The target is CutA, a divalent-cation tolerance protein from Sphingomonadales. Its binding site combines strands bearing aromatic and acidic side chains with neighbouring loops and helices.

Target sequence: MSHDGPISVYIMCSALGEAQEIARALVEERLAACCNILGQAKSIYRWEGAVETGAEFPVVAKTMGHNFDALAARVKALHGFSVPAITAWPIVETTPEYGAWIEENCRAVS

Starting antibody Fv: VH: QVQLVQSGAEVKKPGASVKVSCKGSGYTFTRSIMHWVRQAPGQRLEWIGEIDPYDGDTKYNQKFKGRVTLTVDISASTAYMELSSLRSEDTAVYYCARIPLGPHIPPALDIWGQGTLVTVSS VL: DVVMTQSPLSLPVTPGEPASISCRSSQSMNSYKAKKLLNWYLQKPGQSPQLLIYGVTNRFSGVPDRFSGSGSGTDFTLKISRVEAEDVGVYYCMQLVQIPHTFGQGTKVEIK

In silico complex, binder last:
Amino acid sequence: MSHDGPISVYIMCSALGEAQEIARALVEERLAACCNILGQAKSIYRWEGAVETGAEFPVVAKTMGHNFDALAARVKALHGFSVPAITAWPIVETTPEYGAWIEENCRAVS
Amino acid sequence: QVQLVQSGAEVKKPGASVKVSCKGSGYTFTRSIMHWVRQAPGQRLEWIGEIDPYDGDTKYNQKFKGRVTLTVDISASTAYMELSSLRSEDTAVYYCARIPLGPHIPPALDIWGQGTLVTVSS
Amino acid sequence: DVVMTQSPLSLPVTPGEPASISCRSSQSMNSYKAKKLLNWYLQKPGQSPQLLIYGVTNRFSGVPDRFSGSGSGTDFTLKISRVEAEDVGVYYCMQLVQIPHTFGQGTKVEIK
């Protein structure tokens, strides 16, 4: 479900190069206003009865809620995992100038 | 433990059909794509096709399209490969293998069945 | 179809020595998604294939660290730093980039 207003989208990538490729594509195509590529995360998760550990590279994209579906589709097209982890959080508060900047720098409602 | 257990060896005459089963256990059957691969004597591995158990969606190697049908029985956690109009060159070991679907899981054939020998002879 | 070409097709080795297997694809695999879709398998005598390396470089669970993968573009390599008797069998590279998915011809590694 789309959020009315700006969102942060959290994307788990399997390698730094993948994170860079995805982040660049999202910004270039105006699916996100900007992306932050975070440092390596240790992922701990349950899979088929066991607790597994992996290394992943989070990307945080800032965009408008109406762009989530197109952003997610683009990430899926570029991502090497079969079911990429893509989650979004509403930006409940930001400064007026920064909120306007996010809206100006990604796709408008069509 | 994740397992794929296939049906036993088959001997068939040219023109017949064969249906090989592959039962999965130790994992959620609908959270993996089932692939089928064969290996004729002395030859490389050859991809036949894949089926998504969740919705039954199939993709086939065009070499076999028209002769191969992939199906699943979700309630039995079992995939089936049926190959029709058999020829002697279809003599091979047939394998099922899965690609698991998950947010931290790489796309690879990580678990293989034991193989099913299908011999086509007159 | 993407053709995967392995070299050598036969590789007799002395235990304890290194081995190197080449795989060349007929189409370039430059995107990071494509790199996640190049895998290596070992088929030991009388057994089903088993996954060794996924995504060009990543060892599958339980695979010894003497196995390593590398490469980009059209050229990929599997290395065994010190071959052991249990490593005999046929090694295959495989691409999952396009349908039909395709394997290399196989490289038979055996003790001389």

The structures and outcomes described here are computed predictions, plausible but untested by experiment. Residues are numbered sequentially along each chain.

In the starting design, CDR-H3 meets target Y45, W47, E48, E56 and S82. CDR-L1 lies against two other stretches of the target, S14 to E21 and A77 to G80. Each trial makes one mutation in the incumbent, the best design so far, and is judged against it.

Trial 1, heavy-chain G102S, is predicted to be very harmful. The glycine backbone hydrogen-bonds to target S82, whereas the serine variant has no reliably modelled binding mode. Glycine may allow a loop shape that serine disfavors, but there are no new contacts to confirm this. The starting design remains the incumbent.

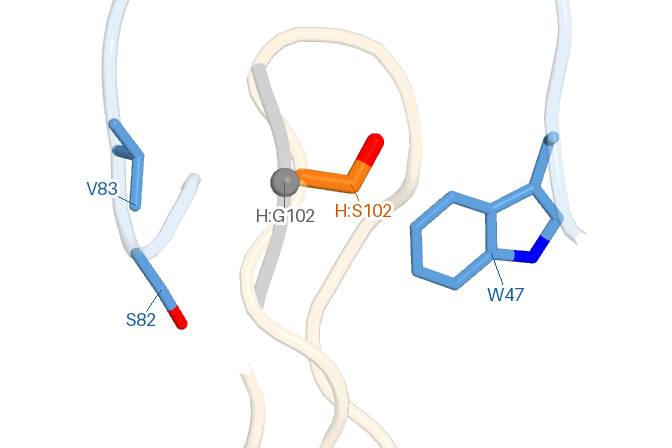
Heavy-chain G102S near target W47, S82 and V83, with the old side chain in gray, the new one in orange and target residues in blue. Throughout, dashed lines are the polar contacts of just the one model drawn; some don't hold up in repeat predictions, and the text doesn't count them.

In trial 2, heavy-chain I105R is expected to enhance affinity. Isoleucine rests against target W47. Arginine preserves that contact, adds a salt bridge to target E52 and makes backbone hydrogen bonds with target S82. Its long, positively tipped side chain probably suits a spot where an aromatic ring and an acid lie close together. The mutation is kept.

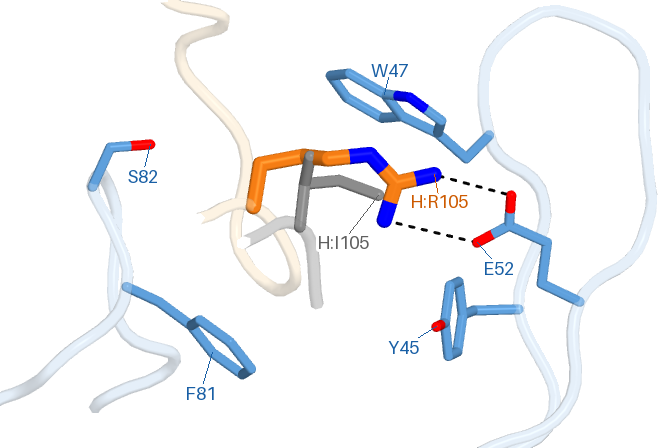
Heavy-chain I105R with target Y45, W47, E52, F81 and S82.

Trial 3 introduces heavy-chain P103M, which is predicted to be helpful. Proline only grazes target F81 and V83; methionine settles against V83, and heavy-chain P106 now meets target F81. Better packing or a freer backbone apparently outweighs the losses: heavy-chain V2 and Y27 leave target E48, and heavy-chain G102 loses its bond to target S82. This variant becomes the incumbent.

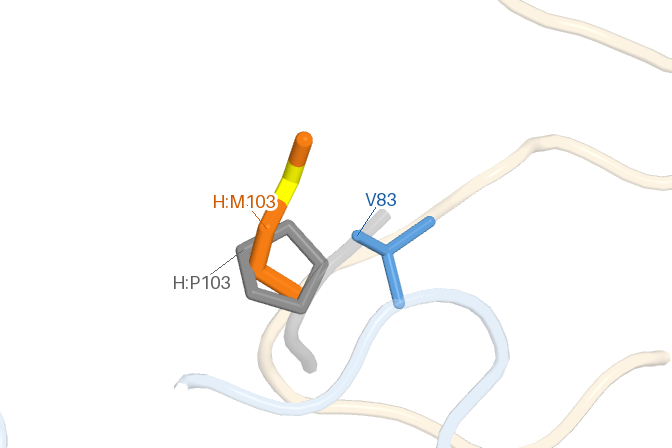
Heavy-chain P103M beside target V83.

Heavy-chain R98G, in trial 4, is expected to reduce affinity sharply. Arginine at this position, at the base of CDR-H3, forms a salt bridge with target E48. Glycine cannot supply that pairing, and the complex is no longer predicted with confidence. Arginine stays.

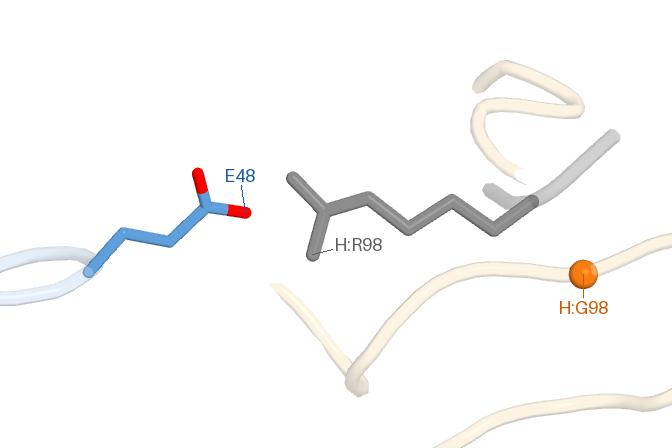
Heavy-chain R98G beside target E48.

Trial 5 makes heavy-chain G102H, and the change is predicted to be helpful. In the incumbent, glycine offers a main-chain hydrogen bond to target V83. Histidine retains it, adds another to the backbone of target S82, and lays its ring against target Y45 and W47. It seems to use aromatic surface that glycine cannot reach, and it is carried forward.

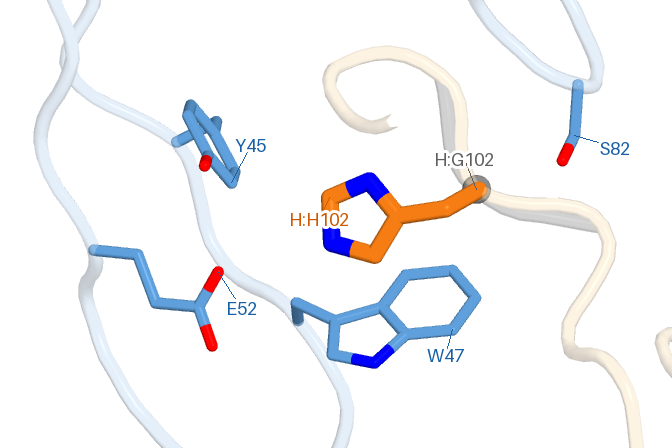
Heavy-chain G102H with target Y45, W47, E52 and S82.

In trial 6, heavy-chain H102S is predicted to be strongly harmful. Serine keeps the backbone bonds to target S82 and V83 but gives up the packing against target Y45 and W47. The comparison suggests that the ring accounts for much of the value of histidine, which is retained.

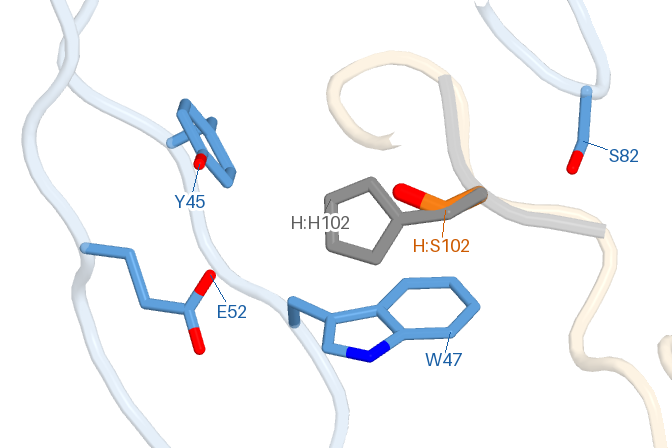
Heavy-chain H102S with target Y45, W47, E52 and S82.

Trial 7, heavy-chain H104R, is expected to reduce affinity. Histidine touches target Y45 and E56 and hydrogen-bonds to the latter. Arginine touches both, forms a salt bridge with E56 and reaches target F81. Nearby, heavy-chain L101 gains contact with target V83 and heavy-chain H102 bonds to target E52, while heavy-chain P106 loses target F81. These contacts do not readily explain the decline, though the longer side chain may disturb the loop's fit. The incumbent stands.

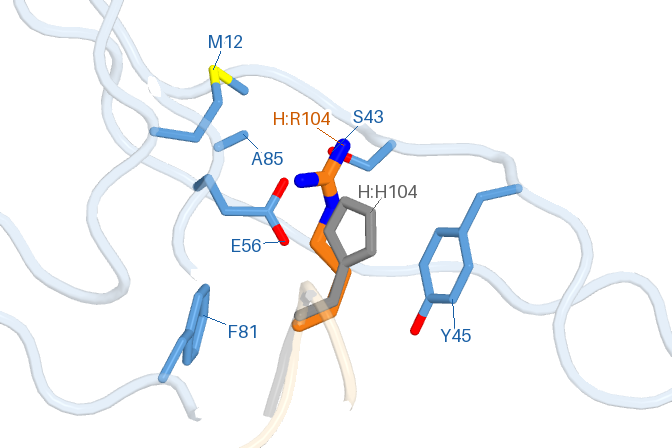
Heavy-chain H104R among target S43, Y45, E56 and F81.

Light-chain Y32F, in trial 8, is predicted to be harmless but to offer no advantage. Tyrosine lies against target G17, E18 and E21, and phenylalanine against target A15, G17 and E18. Both make a backbone hydrogen bond to target E21. The hydroxyl therefore appears dispensable, although the incumbent keeps its tyrosine.

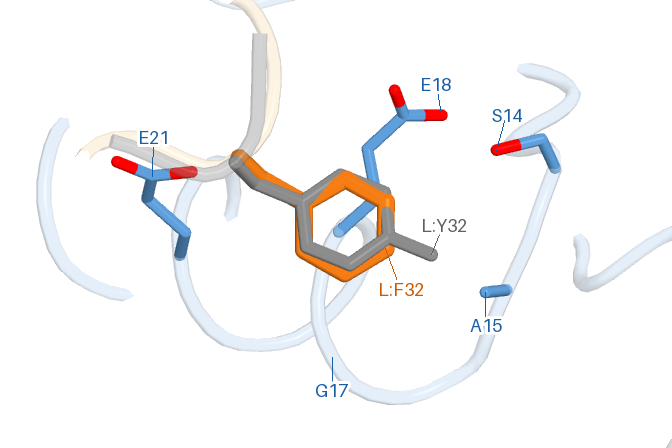
Light-chain Y32F near target A15, G17, E18 and E21.

With heavy-chain R98K, trial 9 is expected to reduce affinity. Lysine conserves the positive charge, yet the salt bridge to target E48 dwindles to a glancing contact. A new contact between light-chain K33 and target G80 does not make up the difference. The reach and forked tip of arginine probably matter here, and the mutation is dropped.

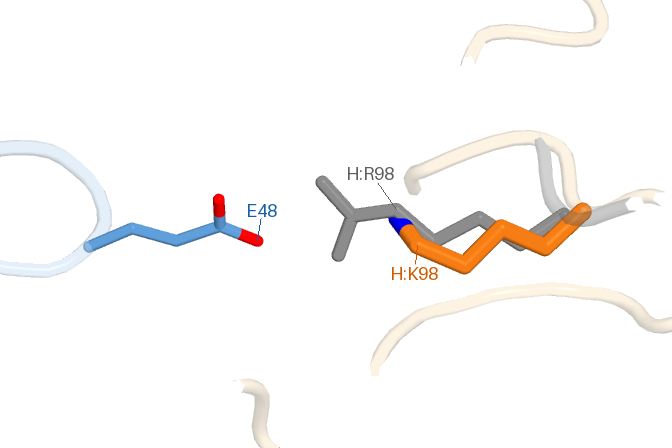
Heavy-chain R98K beside target E48.

Trial 10 tests heavy-chain M103R, a mutation predicted to be harmful. Either side chain contacts target V83, but a charged group is presumably a poorer neighbour for valine. Heavy-chain H102 also gains a hydrogen bond to target E52 while losing its backbone bond to target S82, and light-chain K36 loses its bond to target S14. Methionine stays.

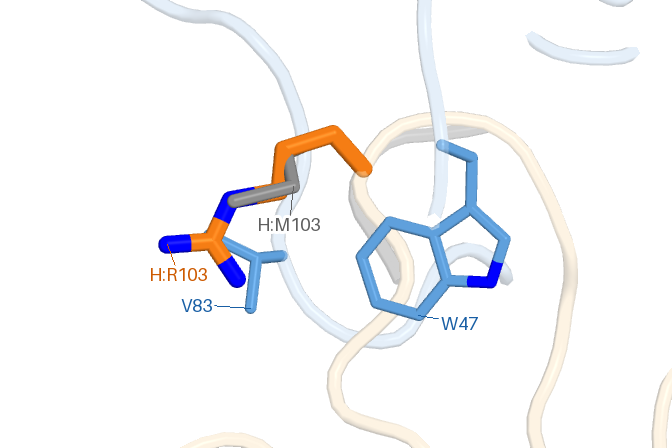
Heavy-chain M103R near target W47 and V83.

In trial 11, light-chain K36S is expected to enhance affinity. Lysine hydrogen-bonds to target S14 and sits against target G80, whereas serine merely brushes G80. The contacts alone do not account for the gain; one possibility is that confining a long, charged side chain here costs more than its interactions return. Serine joins the incumbent.

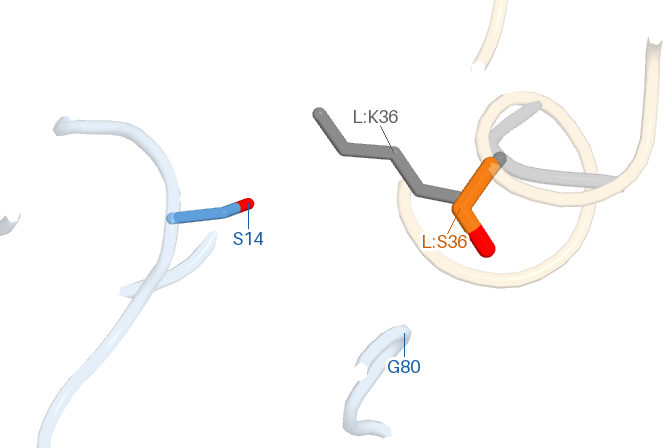
Light-chain K36S near target S14 and G80.

Trial 12, heavy-chain H104V, is predicted to be harmful. Valine fits against target Y45, E56 and F81 but cannot reproduce the histidine's hydrogen bond to E56. Heavy-chain H102 gains a bond to target E52 and heavy-chain M103 meets target W47, yet these additions seem not to replace a polar partner for E56. The incumbent is unchanged.

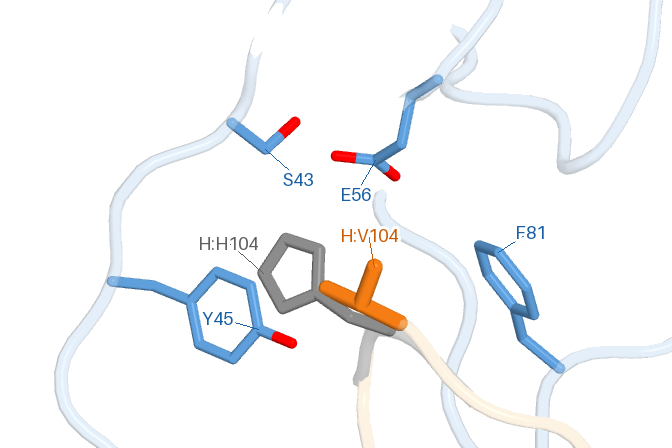
Heavy-chain H104V among target S43, Y45, E56 and F81.

Trial 13 repeats heavy-chain H102S, now alongside light-chain S36, and the mutation is expected to reduce affinity. Once more the backbone bonds to target S82 and V83 survive while contact with target Y45 and W47 disappears. The penalty is plain, though smaller than before, and again points to the importance of the ring. Histidine remains.

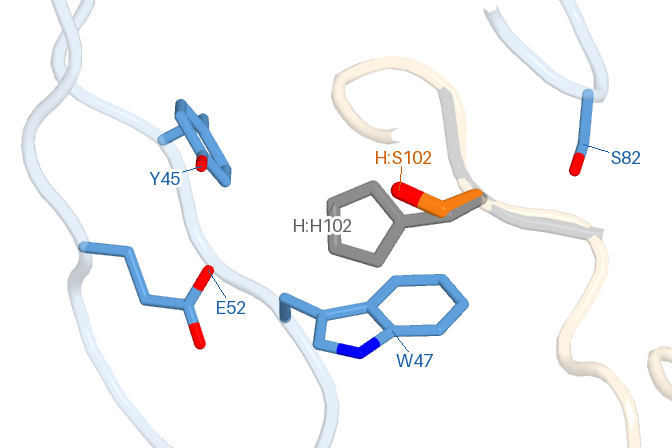
Heavy-chain H102S with target Y45, W47, E52 and S82.

In trial 14, heavy-chain H104P is predicted to be severely harmful. Histidine contacts target Y45 and bonds to target E56, but the proline variant cannot be placed on the target with confidence. Proline both removes the polar ring and restricts the backbone, which may distort CDR-H3. It is not adopted.

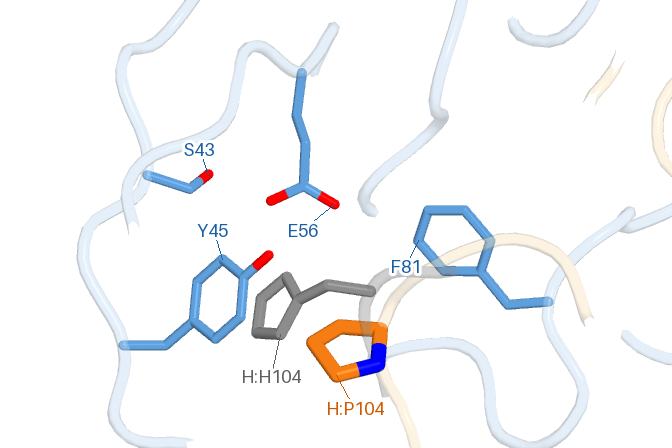
Heavy-chain H104P among target S43, Y45, E56 and F81.

The best design overall carries heavy-chain G102H, P103M and I105R together with light-chain K36S, and it is predicted to be far better than the start.

Its sequence: VH: QVQLVQSGAEVKKPGASVKVSCKGSGYTFTRSIMHWVRQAPGQRLEWIGEIDPYDGDTKYNQKFKGRVTLTVDISASTAYMELSSLRSEDTAVYYCARIPLHMHRPPALDIWGQGTLVTVSS VL: DVVMTQSPLSLPVTPGEPASISCRSSQSMNSYKAKSLLNWYLQKPGQSPQLLIYGVTNRFSGVPDRFSGSGSGTDFTLKISRVEAEDVGVYYCMQLVQIPHTFGQGTKVEIK

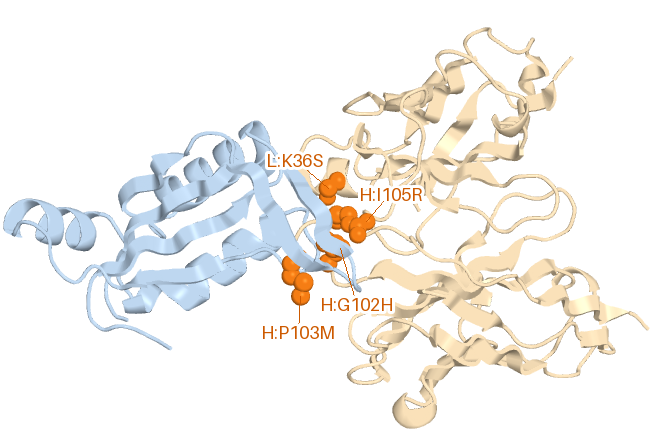
The whole final complex, with the target in pale blue, the binder in pale orange and side chains that differ from the start as orange spheres.

The predictions favor a binder whose CDR-H3 pairs with the target's acids while covering its aromatic and nonpolar surface. Arginines at heavy-chain 98 and 105 form salt bridges with target E48 and E52, respectively. Histidine at heavy-chain 102 covers target Y45 and W47, and histidine at heavy-chain 104 bonds to target E56. Nonpolar heavy-chain P100, M103 and P106 meet target W47, V83 and F81, in that order, while backbone hydrogen bonds tie the loop to target S82 and V83. In the light chain, either tyrosine or phenylalanine serves at 32, K33 rests on target L78 and H79, and a small serine is preferred to lysine at 36.

The heavy-chain choices to avoid, by the same predictions, are glycine or lysine at 98, serine at 102, arginine at 103, and arginine, valine or proline at 104. Although the site is rich in acids, positive charge alone is not enough: the side chain's length and shape appear to matter as well.